# Reading a nanobody interface on a clostridial GntR-family regulator

The surface this nanobody covers is a mix of loops and helices, with hydrophobic side chains lying among charged ones. It belongs to a GntR-family transcriptional regulator from Clostridia, and the sequence here may be just one domain of that protein.

Target: MLLRIEFESDIPIYMQIKNQIIEGIALGMLKEGDELPSIRQLASDFGINLHTVKKAYDILKDEGFLNVHRRKGYVVTKNATADDNFIESLKKEIHPILANAYCRGMTQDEILRICKEILEQFKNKV

Starting nanobody (VHH, 123 residues): DVQLVESGGGLVQPGGSLRLSCAASGFTSSLKEMGWFRQAPGKEREFIGAIAVDHGKTFYAVSVKGRFTISRDNSKNTLYLQMNSLRPEDTAVYYCAAERNVFMSPNAESIYWGQGTLVTVSS

This is the structural model for those sequences.
């Protein structure tokens, strides 16, 4: 997978890195045991602050997507879970999105179809 | 310590097909991913797709998904790119690439590059 850093985006760079790594895992571009570039290497490659990369990697570690290994650095892992706190946060984030779609006249079936199409991207790995 | 040699580039009509090959040699046993990039005149190098060496999973850039297919012959250390339904915007120099980690930056010094092969799509 390749990261795409948008310096003029409203989305903070560390969040862009975090989101794209999670997407890479969901799409199977990154799998358990894969080694990520060092913080220094990634920061140098994109011309971004070391602290920005470290912040993204540490959040991913704390959320269970990465482990720190003495020799290998940051390594992809499968420890992230959908606990009650995550599920409640997910509901809060989706709620205004669904309200907007509902007010625009979208049916439940149309909304669920969109969700299914997105999720199929994660399943169609051969 | 890893050498990549592309072949199969050339001139093709829009809607046509072309198959690129990349022969890998040297210390290839620790490669984790192999893939294809392209660079059109005046543009940045663009990722096309990659294959995981250990289990053969492929993934593609949106611009080529459904038209291009990556495959690999393990016995010959050869990577292939099958390009179908070619368009003038597919005109570029195509590069074979290999990495001992996953591809995350097109500028990483850890990437092994081939010399490139020119593909021209023109009526």

All structures and binding effects here are model predictions, and experiments might show something different. Numbering runs sequentially along each chain and follows no antibody scheme. Residues belong to the binder unless marked as the target's. Each mutant is built on and compared with the baseline, meaning the best design so far.

## The CDR2 and CDR3 contacts

The first mutant pairs H55S with G56M in CDR2. H55 rests against target K31, while G56 has no steady partner. Predicted engagement of the target wanes. The mutant cannot be placed reliably, so its contacts are unknown; losing either the histidine ring or glycine's backbone freedom could be responsible.

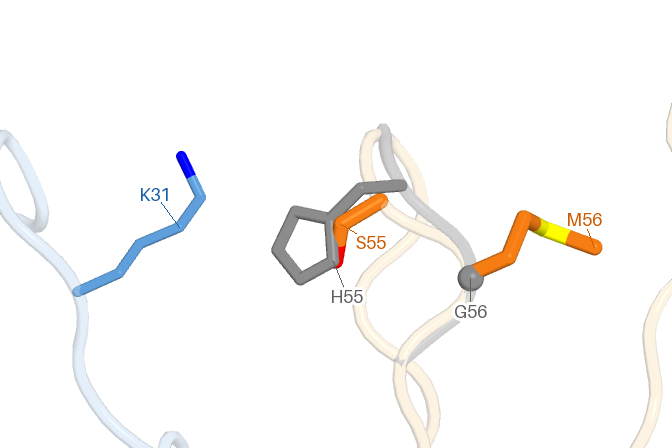
H55S and G56M near target K31, with the mutant laid onto the earlier pose, old side chains in gray, new ones in orange and target residues in blue. Throughout, dashed lines are the polar contacts of just the one model drawn; some don't hold up in repeat predictions, and the text doesn't count them.

In CDR3, S105W and P106V replace residues that lie against target F46 and L2, respectively. Introduced together, they are a predicted setback for binding. No dependable pose emerges. Tryptophan may be too bulky here, or removing proline may loosen the loop.

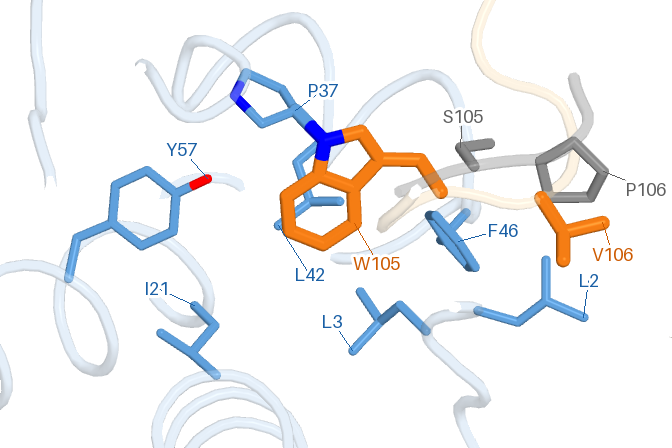
S105W and P106V with target L2, L3, L42 and F46.

H55W and S105K change the residues touching target K31 and F46. The computed binding call is a loss. The docking is uncertain, but a charge beside an aromatic ring and extra bulk in CDR2 are both plausible costs.

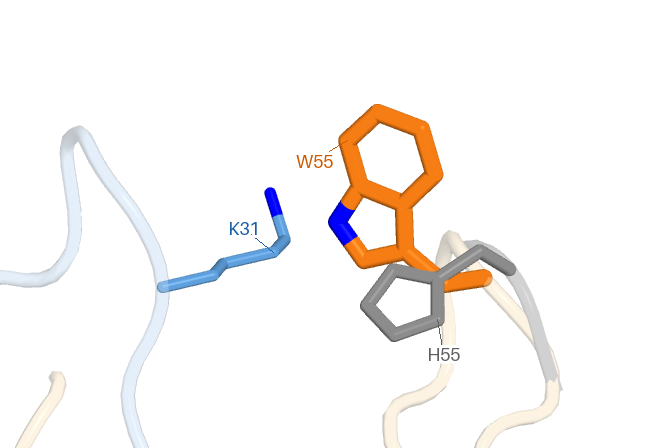
H55W beside target K31, with the mutant laid onto the earlier pose.

V102L and M104I keep both positions hydrophobic. V102 touches target L30, and the M104 backbone hydrogen-bonds to the backbone of target M1 and L3. The pair is expected to make a worse binder. No trustworthy placement results, which hints that shape matters in this stretch as well as hydrophobicity.

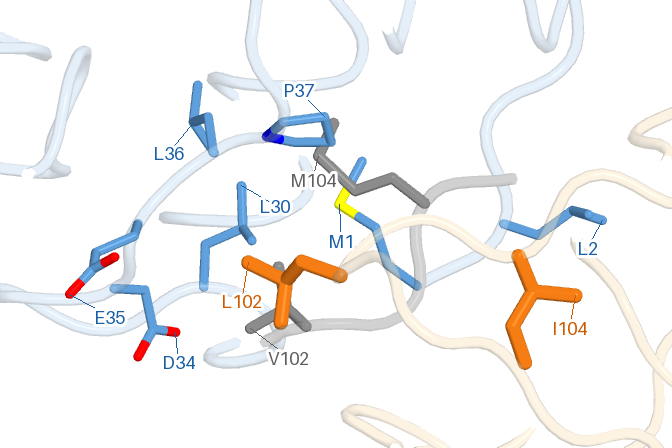
V102L and M104I with target M1, L2, L30 and L36.

F59D puts a small acid in place of a CDR2 ring that leans on target M29. The predicted verdict is favorable, and F59D joins the baseline. D59 still touches target M29 and adds a hydrogen bond to the backbone of target L2 and a salt bridge with target R4. H55 and K57 also settle against target M29. Aspartate probably helps by satisfying polar groups that phenylalanine cannot.

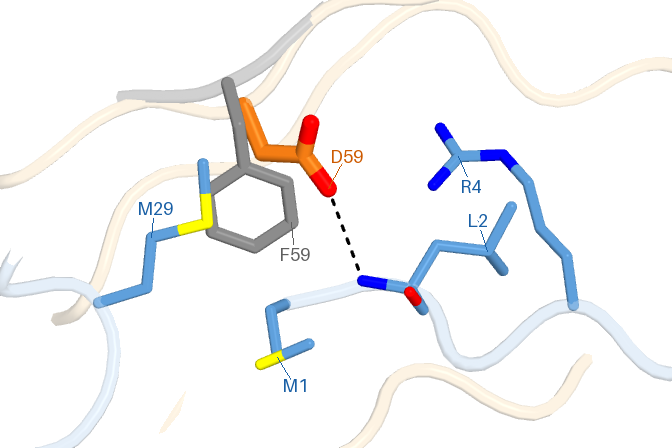
F59D with target M1, L2, R4 and M29, with the old binder laid onto the new pose.

## The hydrophobic pocket and its neighbors

F103Y comes with S105N. In the baseline, F103 sits in a pocket formed by target M1, L3, I21, L30, L36, P37 and L42, while S105 meets target F46. Modelled engagement drops sharply. There is no reliable pose to inspect. Burying a hydroxyl among nonpolar side chains is generally costly, though the asparagine may contribute too.

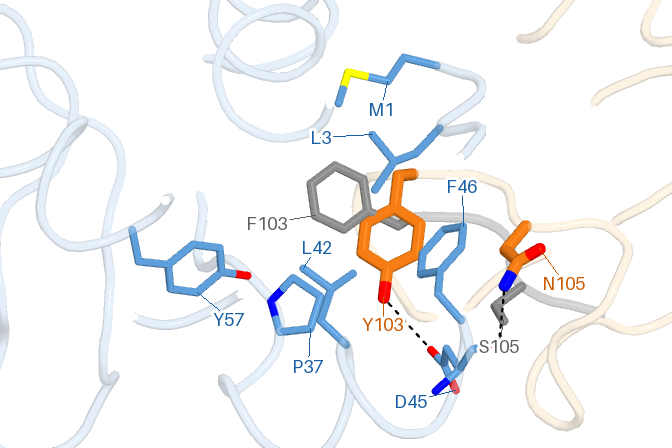
F103Y and S105N with target M1, L3, P37, L42 and F46.

V102I and F103W enlarge both the pocket residue and its neighbor, which pairs with the backbone of target M1 and touches target L30, D34 and L36. In this binder they are a major predicted setback. The complex cannot be modelled with confidence. Overcrowding is a reasonable guess, but it cannot be pinned on either edit.

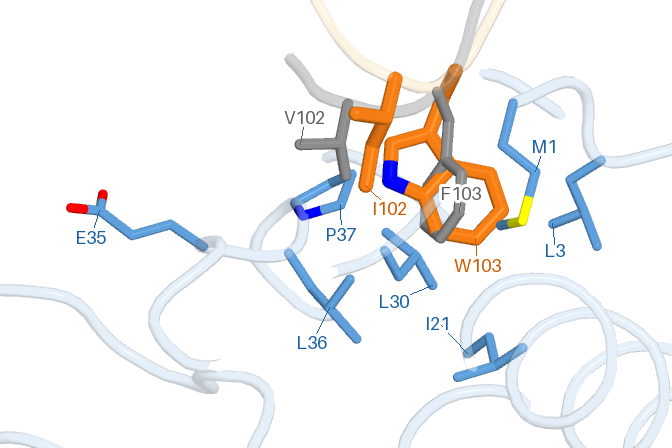
V102I and F103W with target M1, L3, I21, L30 and L36.

K57N is combined with S105F. K57 hydrogen-bonds to the backbone of target L27 and lies along target G28, M29 and K125; S105 contacts target F46. The computed call is a heavy loss, with no settled binding geometry. Asparagine may lack lysine's reach, or phenylalanine may overfill the space at 105.

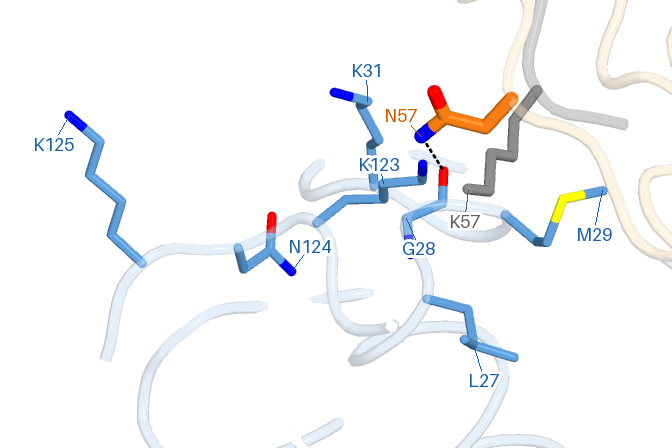
K57N with target L27, G28, M29 and K125.

## Around target M29, M1 and F46

A52N alters a CDR2 alanine that has no consistent target contact. It makes for a better predicted binder and is carried forward with F59D. N52 only grazes target M29 and D34, but H55 gains a hydrogen bond to target D34. D59 now touches target M1 and gives up its salt bridge with target R4, so that bridge appears dispensable. The benefit may be indirect, through how CDR2 sits.

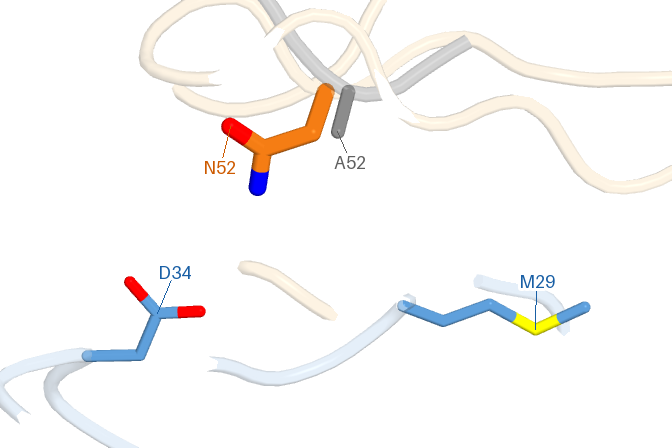
A52N with target M29 and D34.

E33S and S105V edit CDR1 and CDR3 together. E33 hydrogen-bonds to the backbone of target M1, and S105 lies against target F46. The modelled verdict is strongly favorable, and both edits enter the baseline.

S33 merely brushes target M1, while V105 contacts target D45 and F46. M104 regains its backbone bond to target L3, and P106 its contact with target L2, although K57 loses its bond to target L27 and V102 its contact with target L36. Valine may supply a compact nonpolar surface that tryptophan, lysine, asparagine and phenylalanine cannot. Trimming E33 could also let the target's N-terminus seat better, and the two effects cannot be separated.

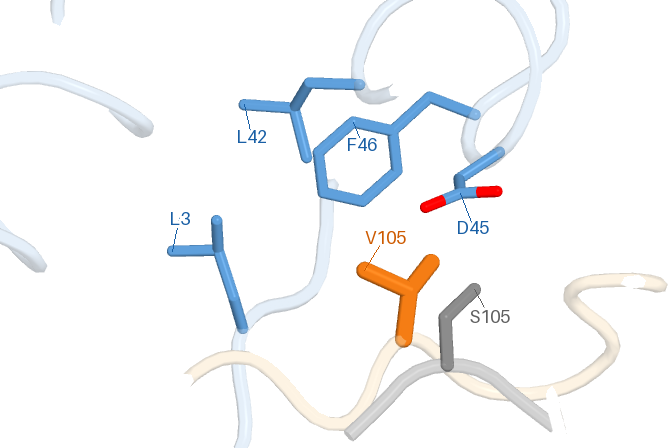
S105V with target L3, L42, D45 and F46.

## CDR3 along the target's N-terminus

V102H replaces the valine that touches target L30 and pairs with the backbone of target M1. Predicted engagement falls steeply. H102 keeps both contacts and reaches target D34, but D54 now sits close to that same acid. S110 loses a hydrogen bond to target D45, though E99 also escapes its like-charge approach to that residue. A larger, more polar ring probably disturbs the fit of the surrounding loops.

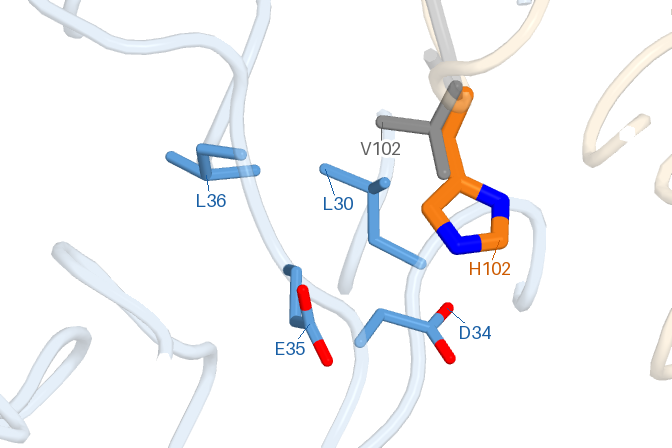
V102H with target L30, D34, E35 and L36.

M104V and A108H change a residue whose backbone pairs with target M1 and L3, and an alanine resting on target D45. Together they are a large computed setback. The backbone pairing survives, and H108 hydrogen-bonds to target D45 while S110 stops doing so, so one bond is simply traded for another. Branching at 104 or bulk at 108 may be the cost, but the contacts do not settle it.

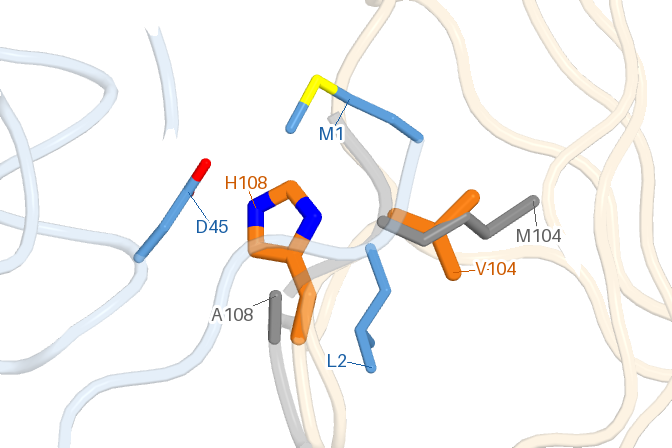
M104V and A108H with target M1, L2 and D45.

## The rim near target D34 and D45

K57Y and S110F bring in aromatic rings where K57 lies on target G28 and M29 and S110 bonds to target D45. The predicted call is a large loss. The binder shifts: its Y57 meets target M1, M29 and V126, while F110 finds no steady partner. V102 loses its backbone bond to target M1, D59 leaves target M29, and D54 approaches target D34. The new packing apparently fails to repay the lost hydrogen bonds.

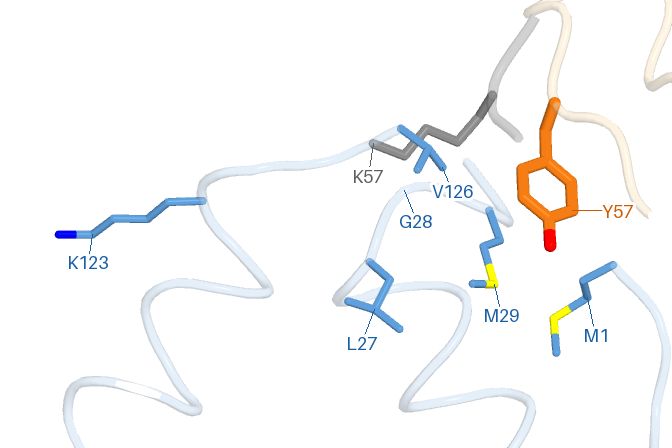
K57Y with target M1, G28, M29 and V126.

H55Q swaps out the histidine that touches target K31 and hydrogen-bonds to target D34. Against this target, it is predicted to make a far worse binder. Glutamine keeps both interactions, so the contacts do not explain the drop. The ring's particular shape may matter, which would also fit the mutants carrying serine or tryptophan here.

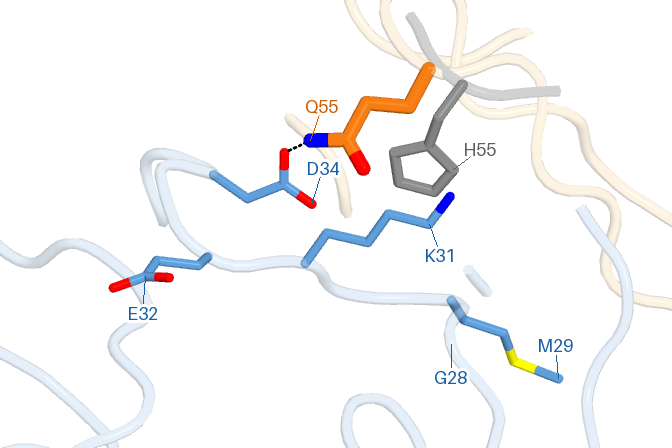
H55Q with target M29, K31, E32 and D34.

## The pocket and its borders at target L2 and P37

D59L accompanies F103Y. D59 bonds to the backbone of target L2 and touches target M29, and F103 fills the hydrophobic pocket. The computed verdict is strongly unfavorable, and no credible pose is found. Leucine cannot make aspartate's side-chain hydrogen bond, and tyrosine again brings a hydroxyl to a nonpolar site. Either could hurt.

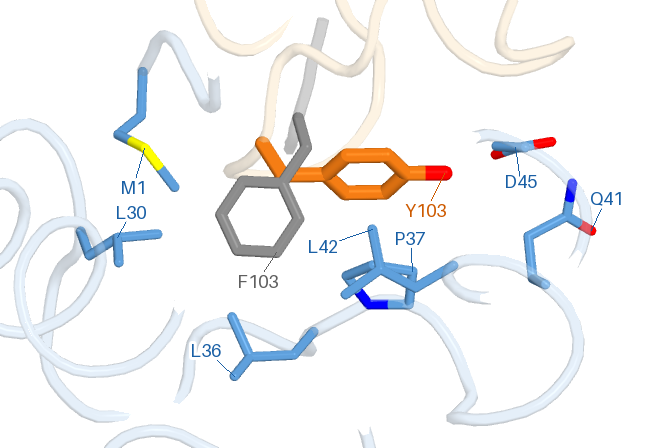
F103Y with target M1, L30, L36, P37 and L42.

F103I and M104F move the aromatic ring one step along, from the pocket residue to the one paired with the backbone of target M1 and L3. Modelled engagement weakens. I103 reaches only target L3 and P37, while F104 keeps the backbone bonds and adds contact with target L2. The bond from S110 to target D45 also goes. An underfilled pocket is a likely cause, though neither edit is tested alone.

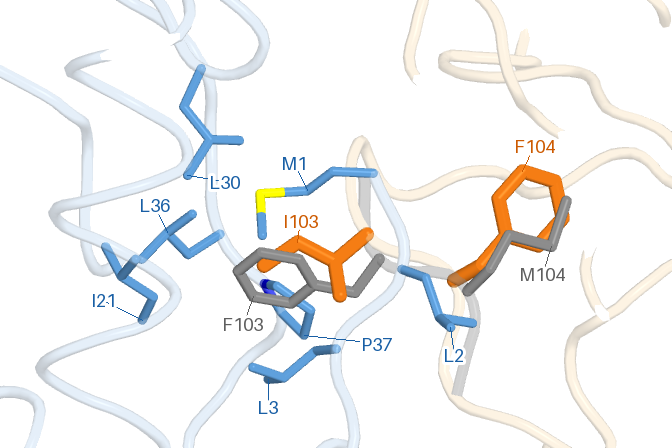
F103I and M104F with target M1, L2, L3, I21 and P37.

D59Y returns a ring to the position that bonds to the backbone of target L2 and touches target M29. Introduced here, it is a predicted setback. Y59 lies against target L2 and M29, but the hydrogen bond is gone. As with the original phenylalanine, packing alone seems worth less than that polar link.

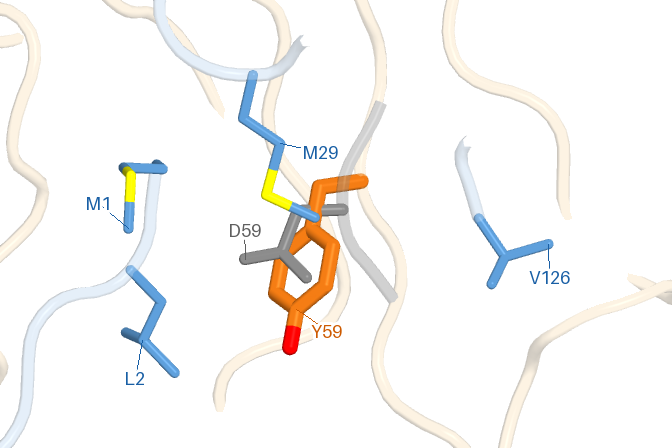
D59Y with target M1, L2, M29 and V126.

N101I makes the CDR3 residue resting on target P37 hydrophobic. The modelled binding call is a severe loss. I101 still touches target P37, so the contacts offer no explanation. Asparagine may support a loop conformation that a beta-branched residue adopts poorly.

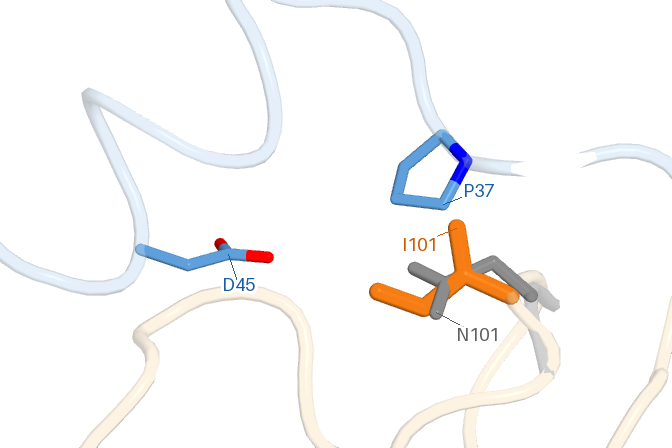
N101I with target P37 and D45.

## What this target wants from a binder

The best design of the series carries E33S, A52N, F59D and S105V, and it is predicted to bind far better than the start, with a confidently modelled interface.

Its sequence: DVQLVESGGGLVQPGGSLRLSCAASGFTSSLKSMGWFRQAPGKEREFIGAINVDHGKTDYAVSVKGRFTISRDNSKNTLYLQMNSLRPEDTAVYYCAAERNVFMVPNAESIYWGQGTLVTVSS

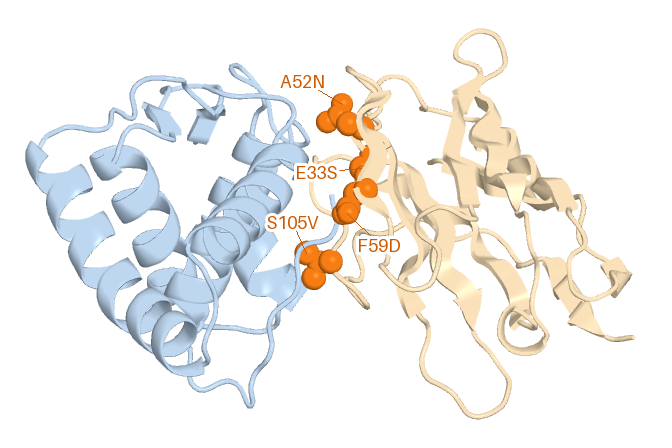
The whole final complex, with the target in pale blue, the binder in pale orange and side chains that differ from the start as orange spheres.

The predictions favor an interface centered on CDR3, with F103 in the target's hydrophobic pocket and the backbones of V102 and M104 paired with the target's N-terminus. They prefer asparagine at 101 and valine at 102, each supported by a single-edit comparison. Every mutant that changes F103, M104 or P106 fares worse, although always with a second edit present. Compact valine at 105, against target F46, is favored together with serine at 33.

Around that core, the predictions favor specific polar side chains. These are aspartate at 59 to bond with the backbone of target L2, histidine at 55 beside target K31 and D34, and asparagine at 52 in what looks like a supporting role. On the weaker evidence of paired edits, they also favor keeping K57 along target G28 and M29, and the small A108 and S110 beside target D45.

The changes to avoid, by these predictions, are enlarging, shrinking or adding a hydroxyl to the pocket phenylalanine, putting large side chains at 105, and trading the rim's hydrogen bonds for hydrophobic bulk. Even an edit that preserves every contact needs checking, since H55Q and N101I both do so and both lose heavily in predicted binding.